Target, a CBS domain-containing protein from Pseudomonadota: MNSHDKIRVRDVMANTFVVVDGLTTVHQGIRLAREHQVKALVVNKRHEDDEFGIVLMNDIAKKVLAKNRSPNRTNIYEIMTKPALCVSPDMNVKYCARLFERFGISRAPVIENGEVIGMVSYNNIVINAMARDDE

Starting antibody Fv, numbered sequentially along each chain: VH: QVQLVQSGAEVKKPGASVKVSCKASGYTFTDHFINWMRQAPGQGLEWMGWINPSSGETTYADKFQGRVTFTLDTSISTAYMELSRLRSDDTAVYYCAREKNLYDPDSGEKWGQGTLVTVSS VL: DVVMTQSPLSLPVTLGQPASISCRSSQSVLLSSVQSLLHWYLQKPGQSPQLLIYLASARFWGVPDRFSGSGSGTDFTLKISRVEAEDVGVYYCMQLLPEPFTFGQGTKLEIK

Structure prediction before any mutation:
């Protein structure tokens, strides 16, 4: 019996996250990521029927810095992935990790009742699931 | 450019086995799952399973469990599907397909051209 | 297994007119109440299938904006706002939540 079968995303997720508007500049997004010590920005829905987006810090490196674009003149919506793949806090972490591997992602927003409540990553799963196994 | 090139058409008798190859190029072979599908003449698509080239892990649809085996030769970026104990209702075009990575716009889904396998006595 | 049921199975359309294809799953394909793991494919005559829409509503790269997907959970729709000659082929929905992953029966779109 692998104890990871009982651990859920809510048990390992990061409760610190940043949500930005798509018209936020990349420069301001970087500042917010630094201030809150996050590796990704969630891009908010524009209305109830819209989808969340996501920007990874690696996306900024690849799409802005490597392409010699100005962070002050580039908006977050121009480089975001939309829709972001989002997960429930009730998802089993083993299934979450398999989903990440299958779709080639390393993190996802955690959504409950239409609202962002956290972020989950491979690092969250490894560190916090391993700590639980030791207990 | 991303390509998946499959082996040529095969004609088999009932009870035989067939092994279809799928050679990938234009990307890092171990970064994407490979799915296998088939399509009987004039019919819809059927998922057979996937293989993860980075680990060798496989999943087979229950219908094919015990008859199908997915393998790899990572040195030549090639996936294989072997189907044994062939029956006439295994006559189909067999496809390999590279899974899309969701957060990488350069990592699109790509299908092979298909391999017709005909099983007749 | 999740049964995916498409409607209609045959769709003759006049050029320039809209088309709509329904896909219904026998159980929800909504990932943990958030994301529907449902894709739409087009198989043009003599070709391999190609991805059109992923995650129910996202257009794949290079897919014209006359294609749109909608729906959640069990009921999904693919719409073409103005059908062009190049849109001829068989459209499939596919769910990717529980294994085995399953396709709809296909909808053959053809010009009247």
């Amino acid at each position: 019996m692998n104890s990871h079968d009982k651990i859920r995303v809510r048990d390992v997720m990061a409760n610190t996250f940043v949500v930005v508007d798509g018209l936020t500049t990349v420069h301001q997004g970087i500042r917010l990521a630094r201030e809150h010590q996050v590796k990704a920005l969630v891009v908010n829905k524009r209305h109830e029927d819209d989808e969340f987006g996501i920007v990874l810090m690696n996306d900024i490196a690849k799409k802005v810095l490597a392409k010699n674009r100005s962070p002050n003149r580039t908006n977050i919506y121009e480089i975001m992935t939309k829709p972001a793949l989002c997960v429930s806090p009730d998802m089993n972490v083993k299934y979450c990790a398999r989903l990440f591997e299958r779709f080639g992602i390393s993190r996802a927003p955690v959504i409950e009742n239409g609202e962002v409540i956290g972020m989950v990553s491979y690092n969250n799963i490894v560190i916090n699931a391993m700590a639980r196994d030791d207990e | 450019q991303v390509q998946l090139v499959q082996s040529g058409a095969e004609v088999k008798k009932p009870g035989a086995s067939v092994k279809v190859s799928c050679k990938a190029s234009g990307y890092t072979f171990t970064d994407h799952f490979i799915n296998w599908m088939r399509q009987a003449p004039g019919q819809g698509l059927e998922w057979m399973g996937w293989i993860n080239p980075s680990s060798g892990e496989t999943t087979y649809a229950d219908k094919f469990q015990g008859r199908v085996t997915f393998t790899l030769d990572t040195s030549i970026s090639t996936a294989y599907m072997e189907l044994s104990r062939l029956r006439s209702d295994d006559t189909a075009v067999y496809y390999c397909a590279r899974e899309k990575n969701l957060y990488d716009p350069d990592s699109g889904e790509k299908w092979g051209q298909g391999t017709l396998v005909t099983v007749s006595s | 297994d999740v049964v995916m049921t498409q409607s209609p199975l045959s769709l003759p359309v006049t050029l320039g007119q809209p088309a709509s294809i329904s896909c219904r799953s026998s159980q929800s394909v909504l990932l943990s109440s958030v994301q529907s793991l449902l894709h739409w494919y087009l198989q043009k005559p003599g070709q391999s299938p190609q991805l059109l829409i992923y995650l129910a509503s996202a257009r794949f790269w290079g897919v014209p904006d006359r294609f749109s997907g909608s729906g959640s959970g069990t009921d999904f729709t693919l719409k073409i706002s103005r059908v062009e000659a190049e849109d001829v082929g068989v459209y499939y929905c596919m769910q990717l939540l529980p294994e085995p992953f399953t396709f709809g029966q296909g909808t053959k779109l053809e010009i009247k």

All structures and effects described here come from computational prediction, with no measurement of binding.

## Mutant 1

Changing heavy-chain Phe33 to Leu, heavy-chain Glu57 to Ser and light-chain Leu96 to Asn is expected to enhance affinity. Phe33 lies against target Glu101 and Arg102, whereas the smaller Leu contacts only Arg102. Ser57 gives up a salt bridge to target Arg98 but removes a negative charge near Glu101. Asn96 keeps a backbone hydrogen bond to Arg102 without the packing that Leu supplies.

Nearby, heavy-chain Thr59 gains a hydrogen bond to target Arg98, and heavy-chain Glu99 loses its salt bridge to Arg102. This comparison cannot divide the credit among the three changes, which together form the new baseline.

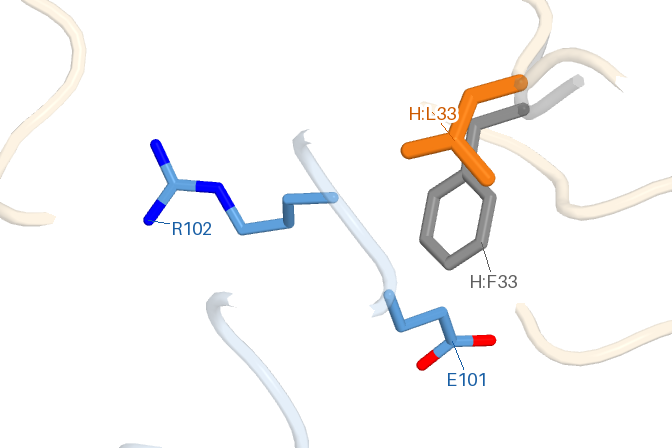
Heavy-chain Phe33 to Leu beside target Glu101 and Arg102, with the old side chain gray, the new one orange and target residues blue. These views use one predicted model apiece and draw its polar contacts as dashes; the text goes by what most predictions agree on, which may be fewer bonds.

## Mutant 2

The predicted effect of heavy-chain Asn52 to Tyr, heavy-chain Tyr103 to Met and light-chain Leu97 to Trp is strongly negative. In the baseline, Asn52 hydrogen-bonds to target Glu101, and Leu97 only grazes the target. Tyr103 rests against target Ile54, Thr81 and Ile105 and bonds to the backbone of Leu85 and Arg107. The mutant cannot be placed reliably, so its contacts are unknown. Lost hydrogen bonds and added bulk are both plausible causes, and the baseline stands.

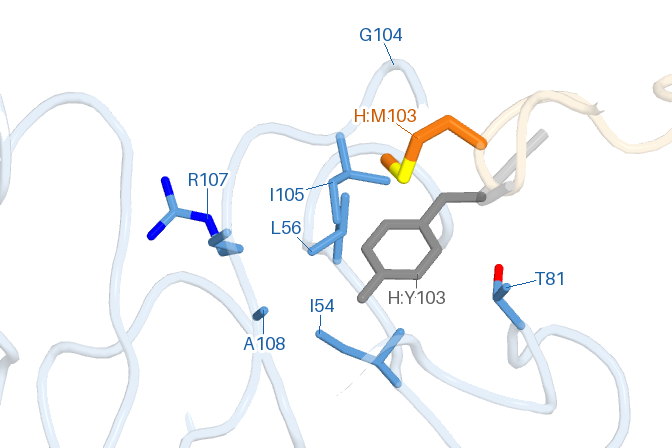
Heavy-chain Tyr103 to Met, with target residues including Ile54, Thr81, Ile105 and Arg107.

## Mutant 3

With light-chain Ser32 to Thr, Gln35 to Asn and Ala58 to Leu, the design underperforms badly in silico. Before the changes, Ser32 bonds to the backbone of target Ser88, Gln35 bonds to that of target Ala84 and Cys86, and Ala58 touches target Pro83. The shorter Asn may fail to reach its partners, but the modelled complex is too uncertain to single out a cause. None of the changes is kept.

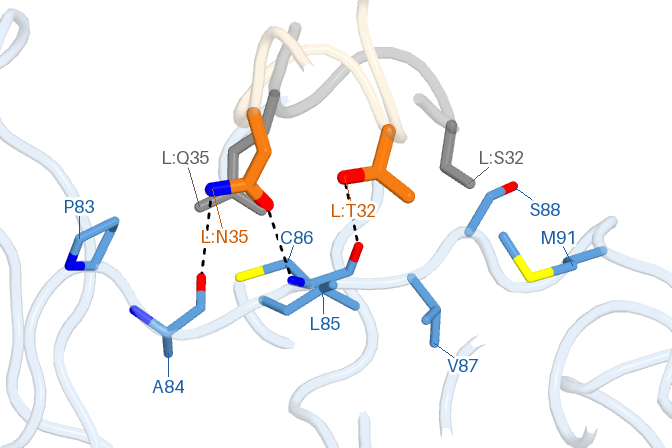
Light-chain Gln35 to Asn and Ser32 to Thr beside target Pro83 through Ser88 and Met91.

## Mutant 4

Light-chain Val34 to Ile has a positive predicted effect. Ile retains the contacts with target Cys86 and Ile111 and also reaches target Phe52. Elsewhere, light-chain Leu55 meets target Leu85, while light-chain Ser32 loses its hydrogen bond to target Ser88. The extra carbon probably covers this nonpolar patch more fully, and Ile34 joins the baseline.

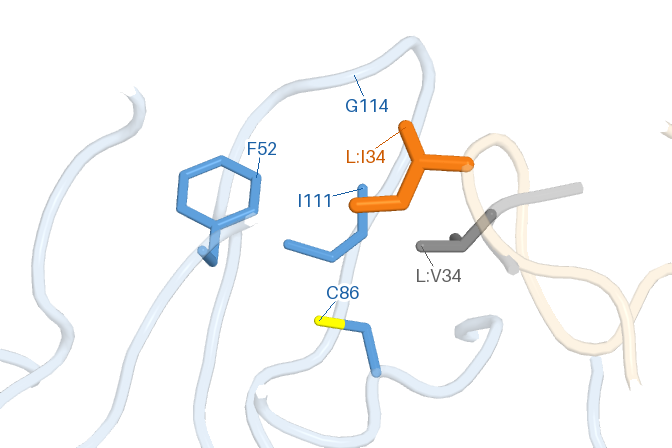
Light-chain Val34 to Ile with target Phe52, Cys86 and Ile111.

## Mutant 5

The mutant with light-chain Ala58 to Gly outperforms the baseline in silico. Removing the methyl group nearly ends this residue's contact with target Pro83, and the heavy-chain contacts rearrange. Heavy-chain Asp104 gains a salt bridge to target Lys62, while heavy-chain Glu99 and Pro105 settle against target Arg102 and Lys63, respectively. Some heavy-chain contacts with target Leu85 and Arg102 disappear. Gly may give the antibody room to seat differently, and it is carried forward.

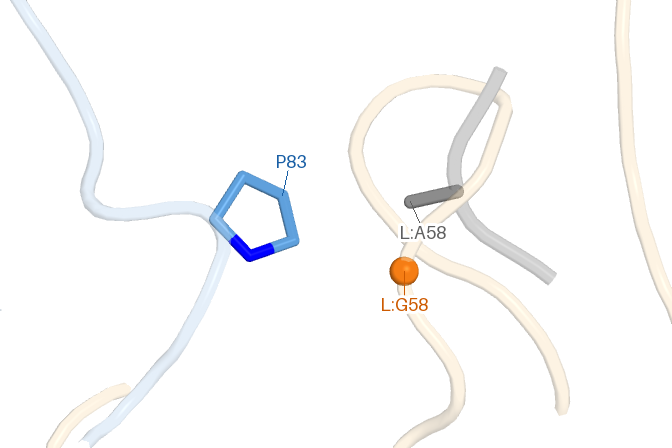
Light-chain Ala58 to Gly next to target Pro83.

## Mutant 6

Reverting heavy-chain Leu33 to Phe is expected to reduce affinity. Leu now contacts target Glu101, and the ring adds Arg102. Heavy-chain contacts with target Leu85 also return. However, light-chain His39 leaves target Phe103, and light-chain Tyr54 loses hydrogen bonds to the backbone of target Lys82 and Pro83. The larger residue appears to gain contact at the light chain's expense, so Leu33 stays.

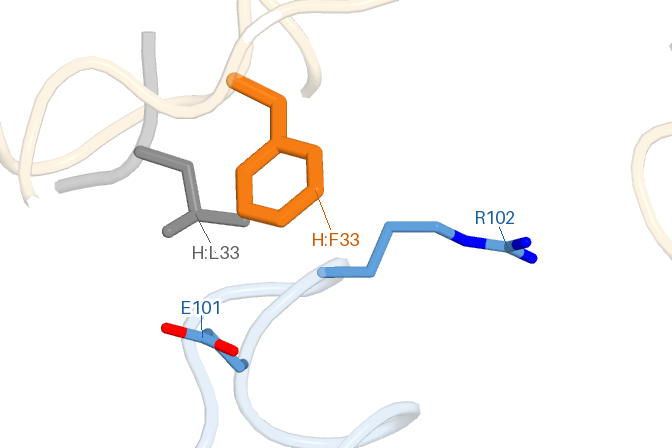
Heavy-chain Leu33 to Phe with target Glu101 and Arg102.

## Mutant 7

Light-chain Ser57 to Lys leaves predicted affinity essentially unchanged. Ser hardly reaches target Glu51, whereas Lys forms a salt bridge with it. Such a pair may gain little because both charges must shed some water to meet. The baseline keeps Ser.

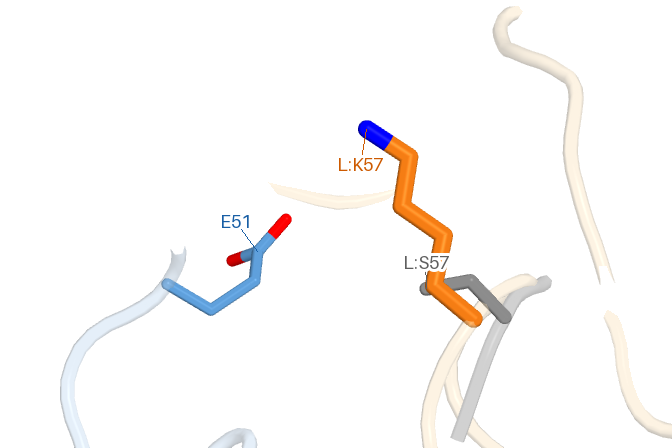
Light-chain Ser57 to Lys beside target Glu51.

## Mutant 8

Together, heavy-chain Leu33 to Phe, Lys100 to Met and Asn101 to Leu are expected to reduce affinity sharply. Phe again spans target Glu101 and Arg102. Lys100 shares a backbone hydrogen bond with target Gly104, and Asn101 lies against the same residue, but their replacements only brush the surface. Heavy-chain Tyr103 and light-chain Gln35 each lose a bond to the target backbone, although heavy-chain Glu99 regains its salt bridge.

The drop exceeds that of Phe33 alone, suggesting that one or both of the other changes unsettle the CDR-H3 loop. All three are discarded.

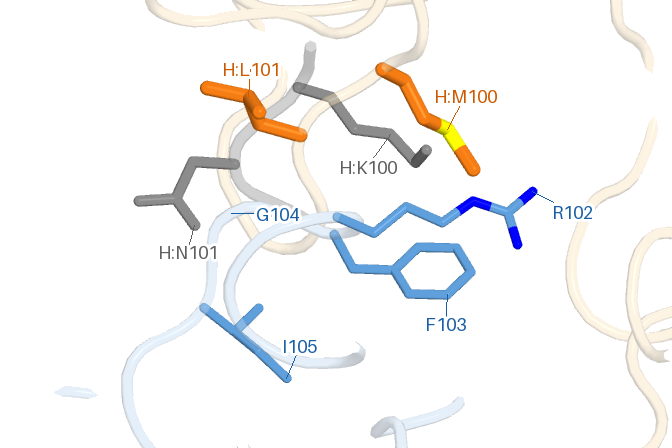
Heavy-chain Asn101 to Leu and Lys100 to Met beside target Arg102, Phe103, Gly104 and Ile105.

## Mutant 9

The predicted effect of heavy-chain Leu102 to Ile is neutral. Both isomers lie against target Phe103 and share a backbone hydrogen bond with it, and Ile also touches target Ile105. Either side chain seems able to support the backbone pairing, and Leu remains in the baseline.

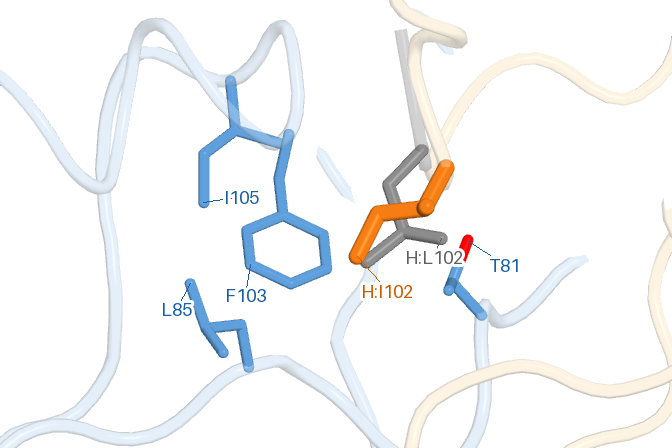
Heavy-chain Leu102 to Ile among target Thr81, Leu85, Phe103 and Ile105.

## Mutant 10

Changing light-chain Gly58 to Ile makes the design underperform by a wide margin in silico. Ile presses against target Glu51 and Pro83, where Gly makes almost no contact. The heavy-chain contacts with target Lys62, Lys63 and Arg102 that arrived with Gly are lost, though others form. Bulk here probably pushes the antibody out of its preferred seating, consistent with the advantage of Gly over Ala. Gly58 is retained.

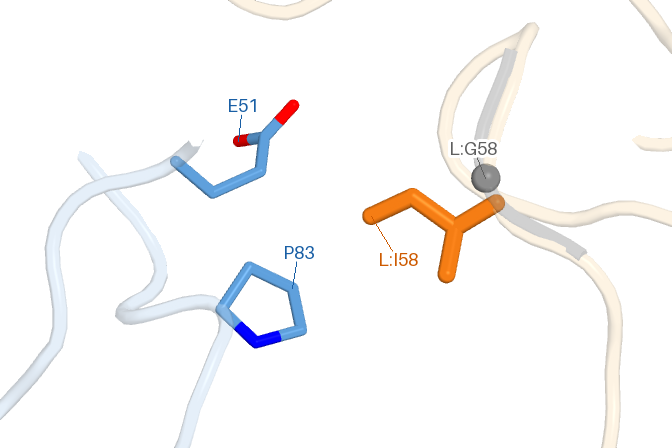
Light-chain Gly58 to Ile near target Glu51 and Pro83, with the old binder superimposed on the new pose.

## Mutant 11

Returning heavy-chain Ser57 to Glu is expected to make little difference to affinity. Ser has no stable contact, while Glu restores the salt bridge to target Arg98 and again sits near target Glu101. Attraction and repulsion may roughly cancel, which suggests that this position contributes little to the gain in mutant 1. The baseline is unchanged.

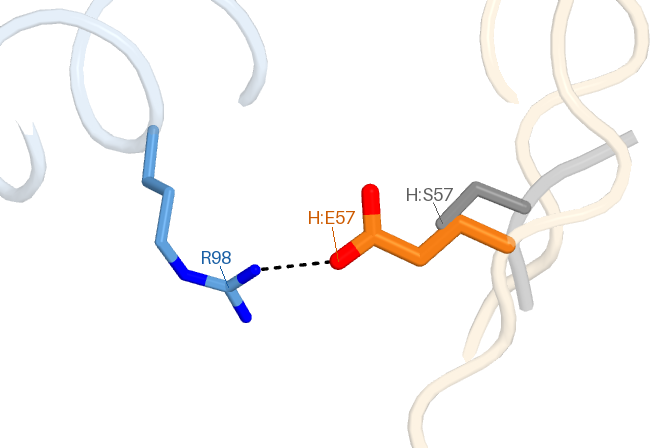
Heavy-chain Ser57 to Glu beside target Arg98.

## Mutant 12

On its own, heavy-chain Tyr103 to Met has a large negative predicted effect. Tyr nestles among target Ile54, Leu56, Thr81 and Ile105. Its hydroxyl bonds to the backbone of target Arg107, and its own backbone bonds to target Lys63. With Met, no dependable arrangement of the complex emerges. A flexible nonpolar chain apparently cannot replace the ring and hydroxyl, and this change could alone account for mutant 2. Tyr stays.

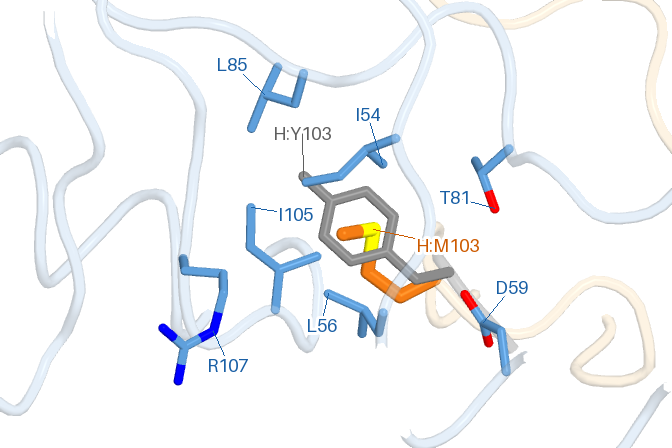
Heavy-chain Tyr103 to Met with target Ile54, Leu56, Thr81, Ile105 and Arg107.

## Mutant 13

With light-chain Leu97 to Gly, the design roughly matches the baseline in silico. Both residues hydrogen-bond to target Arg102 through their own backbone, which likely explains why the side chain is dispensable. The change is not adopted.

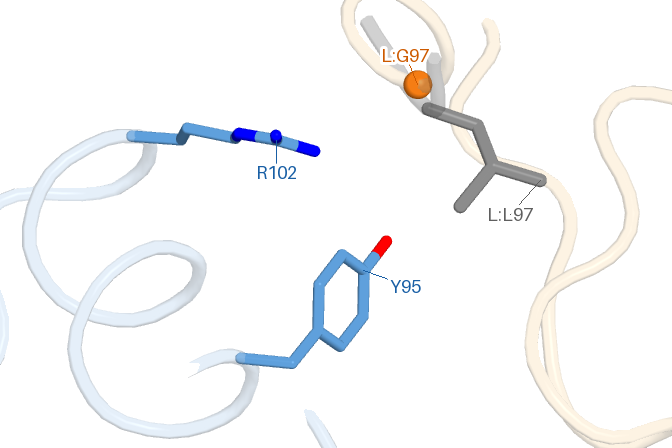
Light-chain Leu97 to Gly near target Tyr95 and Arg102.

## Mutant 14

Heavy-chain Tyr103 to Glu is expected to reduce affinity greatly. Glu still contacts target Leu56 and Ile105, bonds to the Arg107 backbone and adds hydrogen bonds to target Ser106. It loses target Ile54, Thr81 and Lys63, however, and light-chain Leu97 loses its bond to target Arg102. The new polar contacts probably cannot repay the loss of the ring and the cost of placing a charge among nonpolar residues. The baseline keeps Tyr.

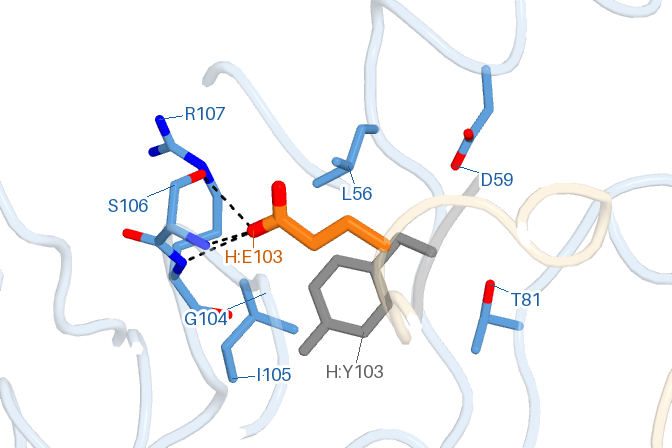
Heavy-chain Tyr103 to Glu with target Leu56, Thr81, Ile105, Ser106 and Arg107.

## Final design and target preferences

The best design is mutant 5, which far outperforms the starting antibody in silico. It carries heavy-chain Phe33 to Leu and Glu57 to Ser, with light-chain Val34 to Ile, Ala58 to Gly and Leu96 to Asn.

Final sequence: VH: QVQLVQSGAEVKKPGASVKVSCKASGYTFTDHLINWMRQAPGQGLEWMGWINPSSGSTTYADKFQGRVTFTLDTSISTAYMELSRLRSDDTAVYYCAREKNLYDPDSGEKWGQGTLVTVSS VL: DVVMTQSPLSLPVTLGQPASISCRSSQSVLLSSIQSLLHWYLQKPGQSPQLLIYLASGRFWGVPDRFSGSGSGTDFTLKISRVEAEDVGVYYCMQNLPEPFTFGQGTKLEIK

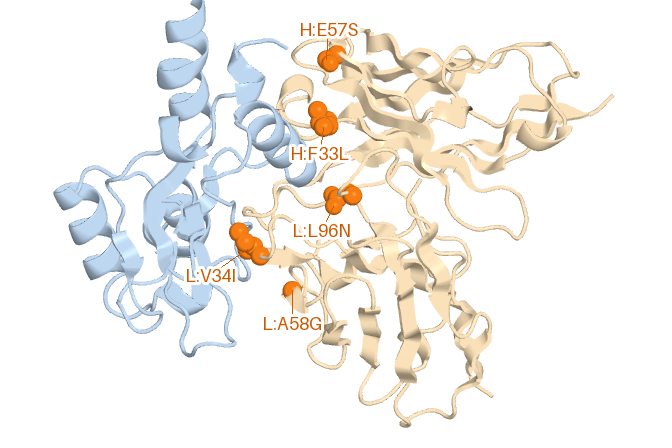
The final complex, with the target pale blue, the binder pale orange and side chains that differ from the start as orange spheres.

The predictions favor Tyr at heavy-chain 103, filling the largely nonpolar site formed by target Ile54, Leu56, Thr81 and Ile105. Beside it, heavy-chain Lys100, Asn101 and either Leu or Ile at 102 support backbone pairing with target Phe103 and Gly104. On the light chain, Ile is preferred to Val at 34, while Gln35 and Tyr54 bond to the target backbone between Lys82 and Cys86, although neither is tested alone.

Smaller residues are favored at two sites, Gly at light-chain 58 and Leu over Phe at heavy-chain 33, where added bulk appears to cost contacts elsewhere. Light-chain 96 and 97 hold target Arg102 through their backbones, and a salt bridge from position 57 of either chain brings no predicted gain. The computed results argue against enlarging the two size-sensitive sites, disturbing the CDR-H3 backbone pairing, or trading heavy-chain Tyr103 for a flexible or acidic side chain.